The surface this binder covers is mostly loops, with a few strand residues among them, on the OB-fold domain-containing Gp5/type VI secretion system Vgr protein. It mixes exposed hydrophobic side chains with asparagines, acidic groups and accessible backbone. Every structure here, and every gain, loss or tie, comes from computation rather than measurement.

Target sequence: MSPQKTAAGGNPTKYYGKYRGLVINNIDPEQIGRIMAQVPDVLGEIPSSWAMPCVPSAGIQSGVFVVPPLGSQVWIEFEQGDPDYPIWTGGFWGIVGEVPVFAIAPPAIPPGVNICLQTPAQNMLLISDAPPTPVTGGIVMKSTTGAMIVVNDSGIYISNGKGAMITMVGPAVDVNLGALTAI

Starting binder: SKKEYKKLYKYYRKKMKYYLKKVKYYEKKLKKFGLDERGSKKFKYLYKKYLYYLKKFEKYQKKLKKARKAQ

A model of the two together, with the target as the first chain:
Amino acid sequence: MSPQKTAAGGNPTKYYGKYRGLVINNIDPEQIGRIMAQVPDVLGEIPSSWAMPCVPSAGIQSGVFVVPPLGSQVWIEFEQGDPDYPIWTGGFWGIVGEVPVFAIAPPAIPPGVNICLQTPAQNMLLISDAPPTPVTGGIVMKSTTGAMIVVNDSGIYISNGKGAMITMVGPAVDVNLGALTAI
Amino acid sequence: SKKEYKKLYKYYRKKMKYYLKKVKYYEKKLKKFGLDERGSKKFKYLYKKYLYYLKKFEKYQKKLKKARKAQ
């Protein structure tokens, strides 16, 4: 362990581990997923500098791009403990009402699981162990207003939520509930 | 002095909070635009205002951090 050099006015305090942050700005001029957060336990009333994203993967024209919504909660770490260099490392929910309904809709209890990606406007991707139906279970893509594609063990169901449908059940491909059927 | 730094801290805090409110105001306005609207004159004007207030906010954020350390 190397001795730490003392600057005028003493050594800066270092902050290791994860701290709770509240997202207050997420329009990053550099467009690399940075956010600013309130981190009261470290920064008091002064918002953070731009926090760098920590995502599962980030490379040239590749990776996972996610920007936390305003008012969401994130974990903040600091590069080498330096509070001027924050990193956001994931989000968390404070109460069940913040969790996407489709993530916890039945069955929310093991052995069934749901894996859910959803935007605040409720455009959604879901992988669900719920029983298969034309509208639930399996792999679901769903828009805010109800257009969907469902792929599960009962069939493949494509619907625009306004009456147009293409379905594949057994050997049959149906358009609009049988207006056109191919076998 | 301590007293001078406390007055300076209070001034920078007031300025930082003012500019943060302006940043949040323009951020909300910009979020109403879809991707196809981001070339419009209205979007570009609002984005320029956002950047202006963001720079002002960051200036006073930095000054406030320095004033805190000097106490």

The binder has two helices. The first runs past the target's Glu45, Ile46 and Pro47 toward Ile24 through Ile27. The second returns across the target's Pro29, Met36 and Trp50, finishing near Ile46 and Asp84. Each trial makes replacements in the running best, initially this starting binder.

Q: What does Tyr9Phe/Leu20Glu do in the first helix?

A: It is predicted to destabilize the complex greatly. Binder Tyr9 loses the hydroxyl it offers to target Glu45, and a charge replaces the leucine resting on target Ile24. Either could be costly, but no reliable bound arrangement emerges to inspect.

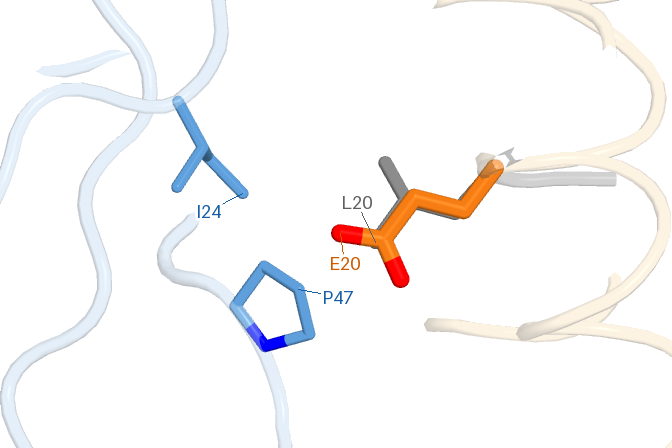
Leu20Glu near target Ile24 and Pro47, with the old side chain gray, the new one orange and target residues blue. Throughout, dashed lines are the polar contacts of just the one model drawn; the text follows the consensus of the predictions, so the two can differ.

Q: How does Tyr25Lys/Glu27Gln fare?

A: It is expected to help, and becomes the running best. Binder position 25 makes no lasting contact either way. Gln27 keeps the glutamate's packing but trades a hydrogen bond to the target's Asn26 backbone for bonds to Asn25 and the Ile24 backbone. An amide both donates and accepts hydrogen bonds, which may suit this polar patch.

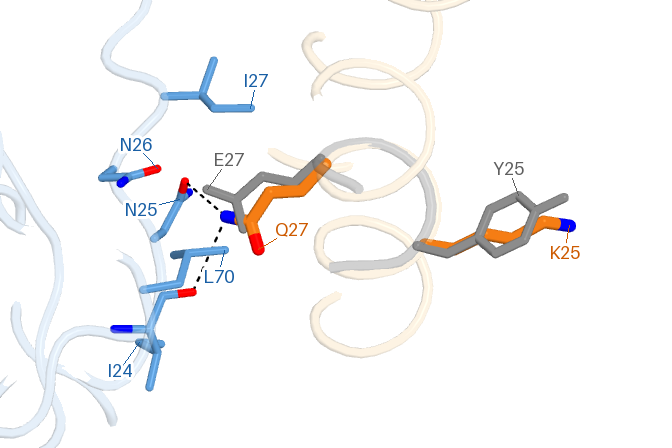
Glu27Gln and Tyr25Lys, with target Ile24 through Ile27 and Leu70.

Q: What about Phe57Tyr/Glu58Tyr in the second helix?

A: The prediction is a much less stable complex, with no trustworthy binding geometry. Binder Phe57 normally covers target Met36 and Pro47, while Glu58 hydrogen-bonds to target Trp50. Two larger side chains may crowd this area.

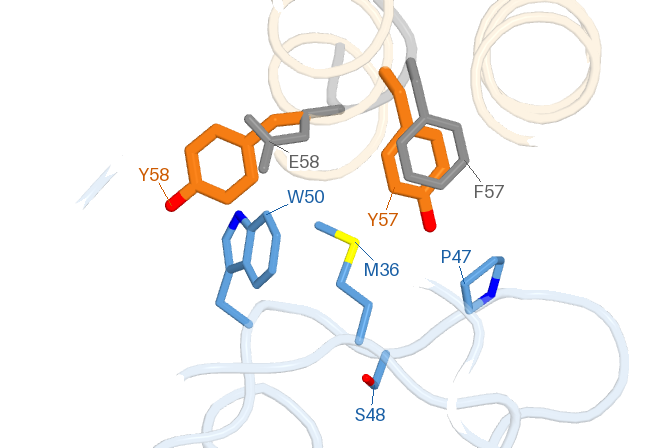
Phe57Tyr/Glu58Tyr beside target Met36, Pro47 and Trp50.

Q: What follows from Tyr9Phe/Lys31Gln?

A: This pair is expected to hurt badly. Hydrogen bonds to target Glu45 and Asn26 disappear, and binder Gln31 only grazes target Leu70. Binder Lys65 and Arg68 also lose contacts, suggesting that the disturbance reaches the other helix.

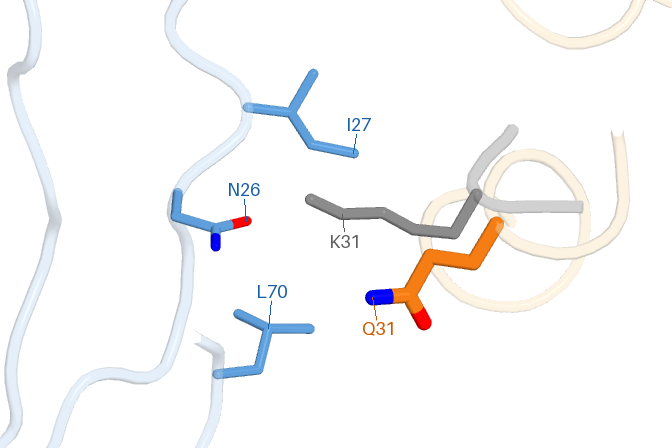
Lys31Gln near target Asn26, Ile27 and Leu70.

Q: How does the complex respond to Glu58Asp/Gln61Met?

A: It is predicted to be strongly destabilized. Binder Asp58, a carbon shorter than glutamate, no longer reaches target Met36 or Trp50. Met61 cannot reproduce the glutamine's hydrogen bonds to the target backbone at Pro47 and Ser48, and merely brushes that loop.

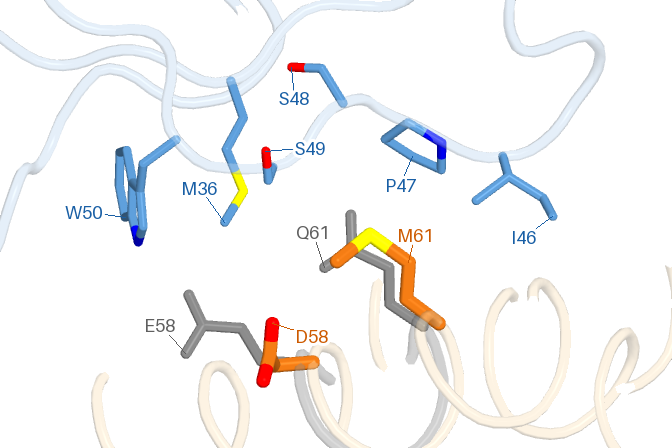
Glu58Asp/Gln61Met with target Met36 and Ile46 through Trp50.

Q: What is the effect of Lys31Leu/Tyr47Leu?

A: It is expected to hurt. Binder position 31 exchanges its hydrogen bond to target Asn26 for packing against Ile27 and Leu70, while binder position 47 loses its faint touch on target Ile27 and Pro29. The new hydrophobic contact apparently does not cover the losses.

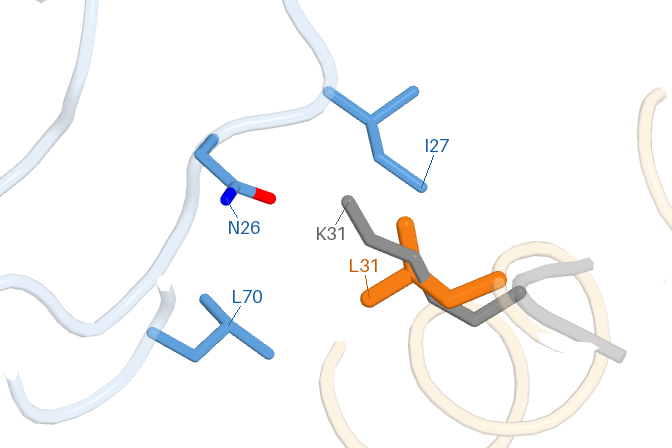
Lys31Leu beside target Asn26, Ile27 and Leu70.

Q: Where does Tyr9Asn/Arg68Trp lead?

A: To a large predicted destabilization. The short Asn9 loses target Glu45, and binder Arg13 stops packing there too. Trp68 gives up the arginine's hold on target Ile46 and the Leu43 backbone, lying instead against target Pro3, Gln4 and Lys5. Both replacements thus withdraw contacts from the same loop.

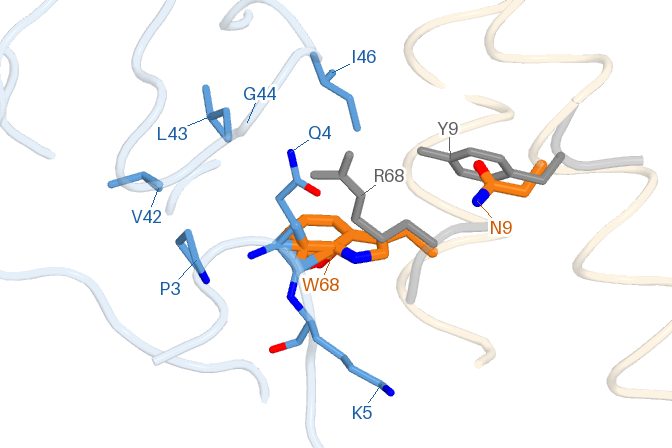
Tyr9Asn/Arg68Trp with target Pro3 through Lys5, Leu43 and Ile46.

Q: And Tyr47Lys/Leu51Val/Arg68Met?

A: These are expected to hurt severely. Binder Lys47 and the smaller Val51 both lose touch with target Pro29. Met68 still rests on target Ile46, but its side chain has no donor for the Leu43 backbone. The damage cannot be assigned to any one replacement.

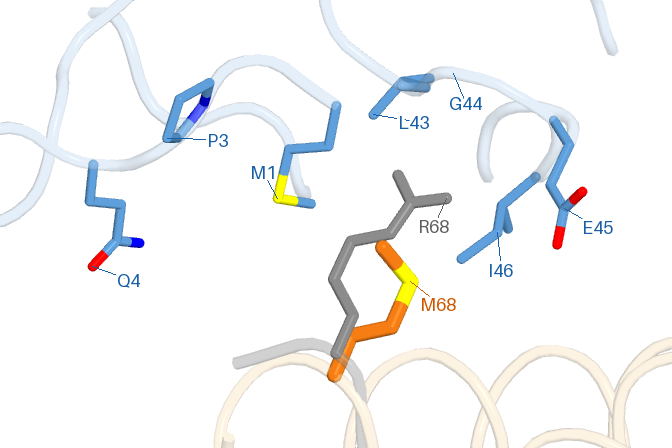
Arg68Met near target Leu43 through Ile46.

Q: What happens with Met16Tyr/Gln61Leu/Lys65Trp?

A: Predicted stability falls sharply, and the binder cannot be placed with confidence. Leu61 lacks the amide that bonds to the target backbone, and Trp65 lacks the charge that pairs with target Asp84. Aromatic rings at binder positions 16 and 65 might also crowd target Ile46.

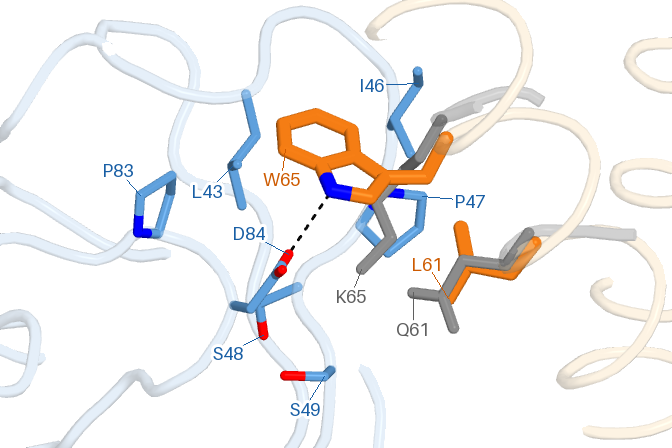
Gln61Leu/Lys65Trp with target Ile46 through Ser49 and Asp84.

Q: How does Met16Leu/Lys31Tyr/Leu51Met compare with the running best?

A: It is predicted to destabilize the complex markedly. Binder Tyr31 keeps a bond to target Asn26 and adds packing, and Met51 still meets target Pro29. However, Leu16 loses target Pro47, while binder Tyr9, Arg13 and Leu64 shed contacts with target Glu45 or Ile46. A poorer fit along that loop may outweigh the gains.

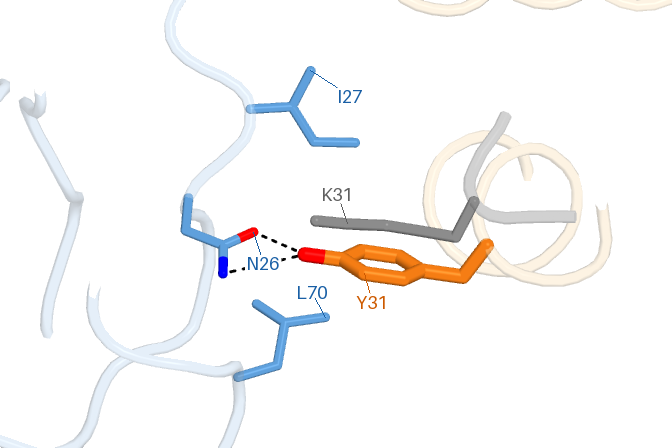
Lys31Tyr alongside target Asn26, Ile27 and Leu70.

Q: What comes of Gln27Glu/Lys69Ala?

A: The combination is expected to hurt a great deal. Binder position 27 returns to its starting contacts, with a bond to the target's Asn26 backbone in place of those to Ile24 and Asn25. Ala69 also drops the salt bridge to target Asp84, so both ends of the interface may suffer.

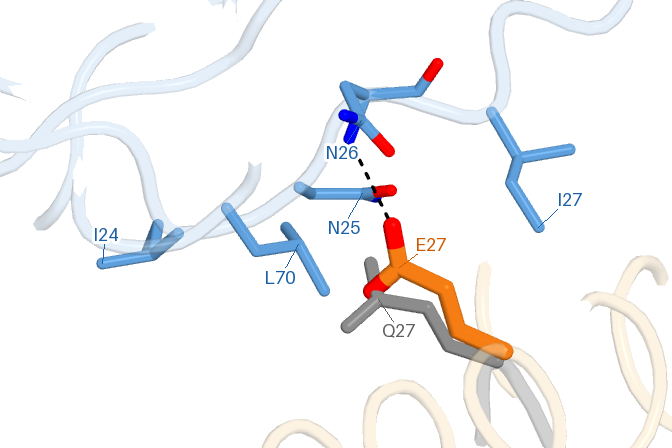
Gln27Glu with target Ile24 through Ile27 and Leu70.

Q: What does Lys59Tyr/Gln61Arg/Lys65Leu do?

A: It is predicted to stabilize the complex, and all three replacements carry forward. Binder Arg61 preserves the backbone bonds to target Pro47 and Ser48 while adding packing along that loop. Leu65 stays on target Ile46 without the salt bridge to Asp84, Gln27 slips off target Leu70, and Tyr59 makes no persistent contact. Arginine's long, hydrogen-bonding side chain is a plausible source of the gain, though it is not tested alone.

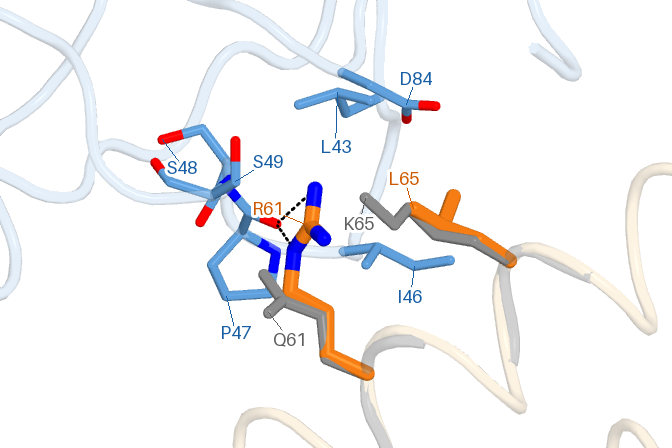
Gln61Arg/Lys65Leu near target Ile46 through Ser49 and Asp84.

Q: How about Leu64Ala/Lys69Arg?

A: This is expected to help, and becomes the running best. Binder Lys69 by now only skims target Asp84, whereas Arg69 forms a salt bridge with it. Ala64 gives up most of the contact with target Ile46, so arginine's reach may more than repay that loss.

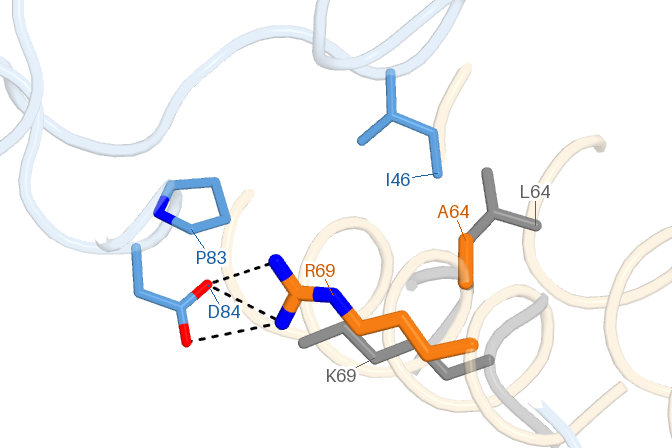
Leu64Ala/Lys69Arg with target Ile46, Pro83 and Asp84.

Q: What results from Lys17Asp/Leu51Met/Leu54Met?

A: A less stable complex is predicted. Binder Asp17 replaces a salt bridge to target Glu45 with a like charge, and Tyr9 loses its bond there too. Met51 retains target Pro29, while Met54 leaves it but keeps Met36 and Trp50. The charge reversal seems a likely contributor.

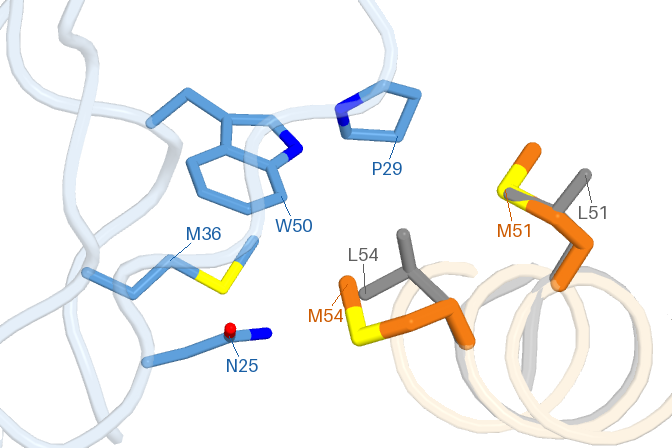
Leu51Met/Leu54Met beside target Pro29, Met36 and Trp50.

Q: How does Gln27Asn/Arg69Gln turn out?

A: Predicted stability is essentially unchanged, so the running best stays. Binder Asn27 bonds to target Asn25 and Asn26, while Gln69 loses the salt bridge to target Asp84. New contacts may compensate: binder Lys24 meets target Ile24, and Lys31 meets target Asn26 and Ile27.

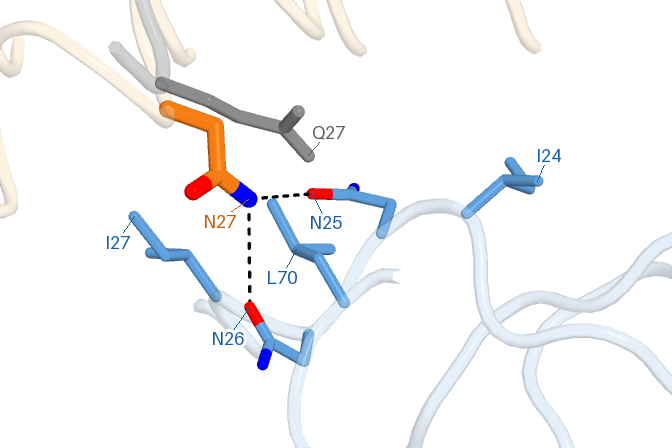
Gln27Asn near target Ile24 through Ile27 and Leu70.

Q: What is the outcome of Arg13Ile/Phe57Tyr/Glu58Asp?

A: It is expected to hurt. Binder Ile13 lies against target Glu45 and Ile46 but cannot form a salt bridge. Tyr57 loses target Pro47, Asp58 again misses target Trp50, and Arg61 loses its bond to the target's Ser48 backbone. Extra packing on Ile46 appears insufficient to offset this.

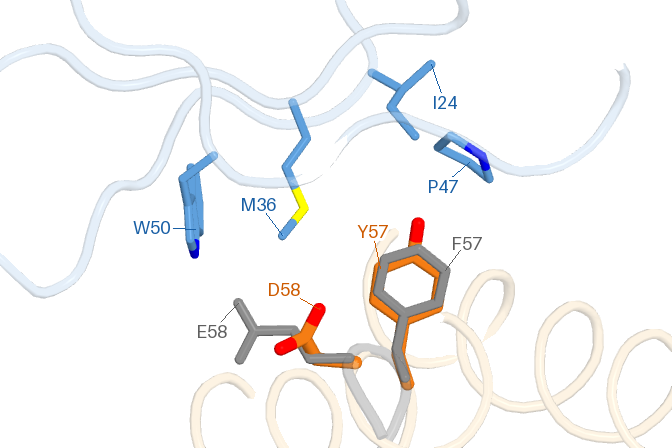
Phe57Tyr/Glu58Asp with target Met36, Pro47 and Trp50.

The best design overall carries Tyr25Lys/Glu27Gln/Lys59Tyr/Gln61Arg/Leu64Ala/Lys65Leu/Lys69Arg. It has a confidently modelled interface and is predicted to form a far more stable complex than the starting binder.

Final binder: SKKEYKKLYKYYRKKMKYYLKKVKKYQKKLKKFGLDERGSKKFKYLYKKYLYYLKKFEYYRKKALKARRAQ

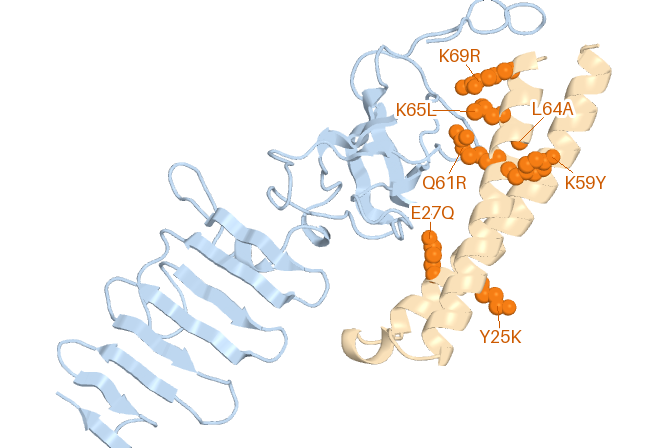
The final complex, with the target pale blue, the binder pale orange and side chains that differ from the start as orange spheres.

For this target, the predictions favor a hydrophobic center bordered by specific polar contacts. Binder Met16, Leu20, Leu51, Leu54, Phe57 and Leu65 cover target Ile24, Pro29, Met36, Ile46, Pro47 and Trp50. At one end, an amide at binder position 27 joins Tyr50, which is never varied, in bonding to target Asn25. At the other, binder Tyr9, Arg13 and Lys17 offer a hydroxyl and positive charges to target Glu45, while Arg69 pairs with target Asp84. Long polar side chains complete the fit: glutamate at binder position 58 for target Trp50, and arginines at 61 and 68 for exposed loop backbone.

Because replacements always come in groups, these preferences are inferences. The predictions disfavor designs that remove Tyr9, shorten Glu58, turn Phe57 into tyrosine, put acids at binder positions 17 or 20, or swap the backbone-bonding side chains at 61 and 68 for hydrophobic ones.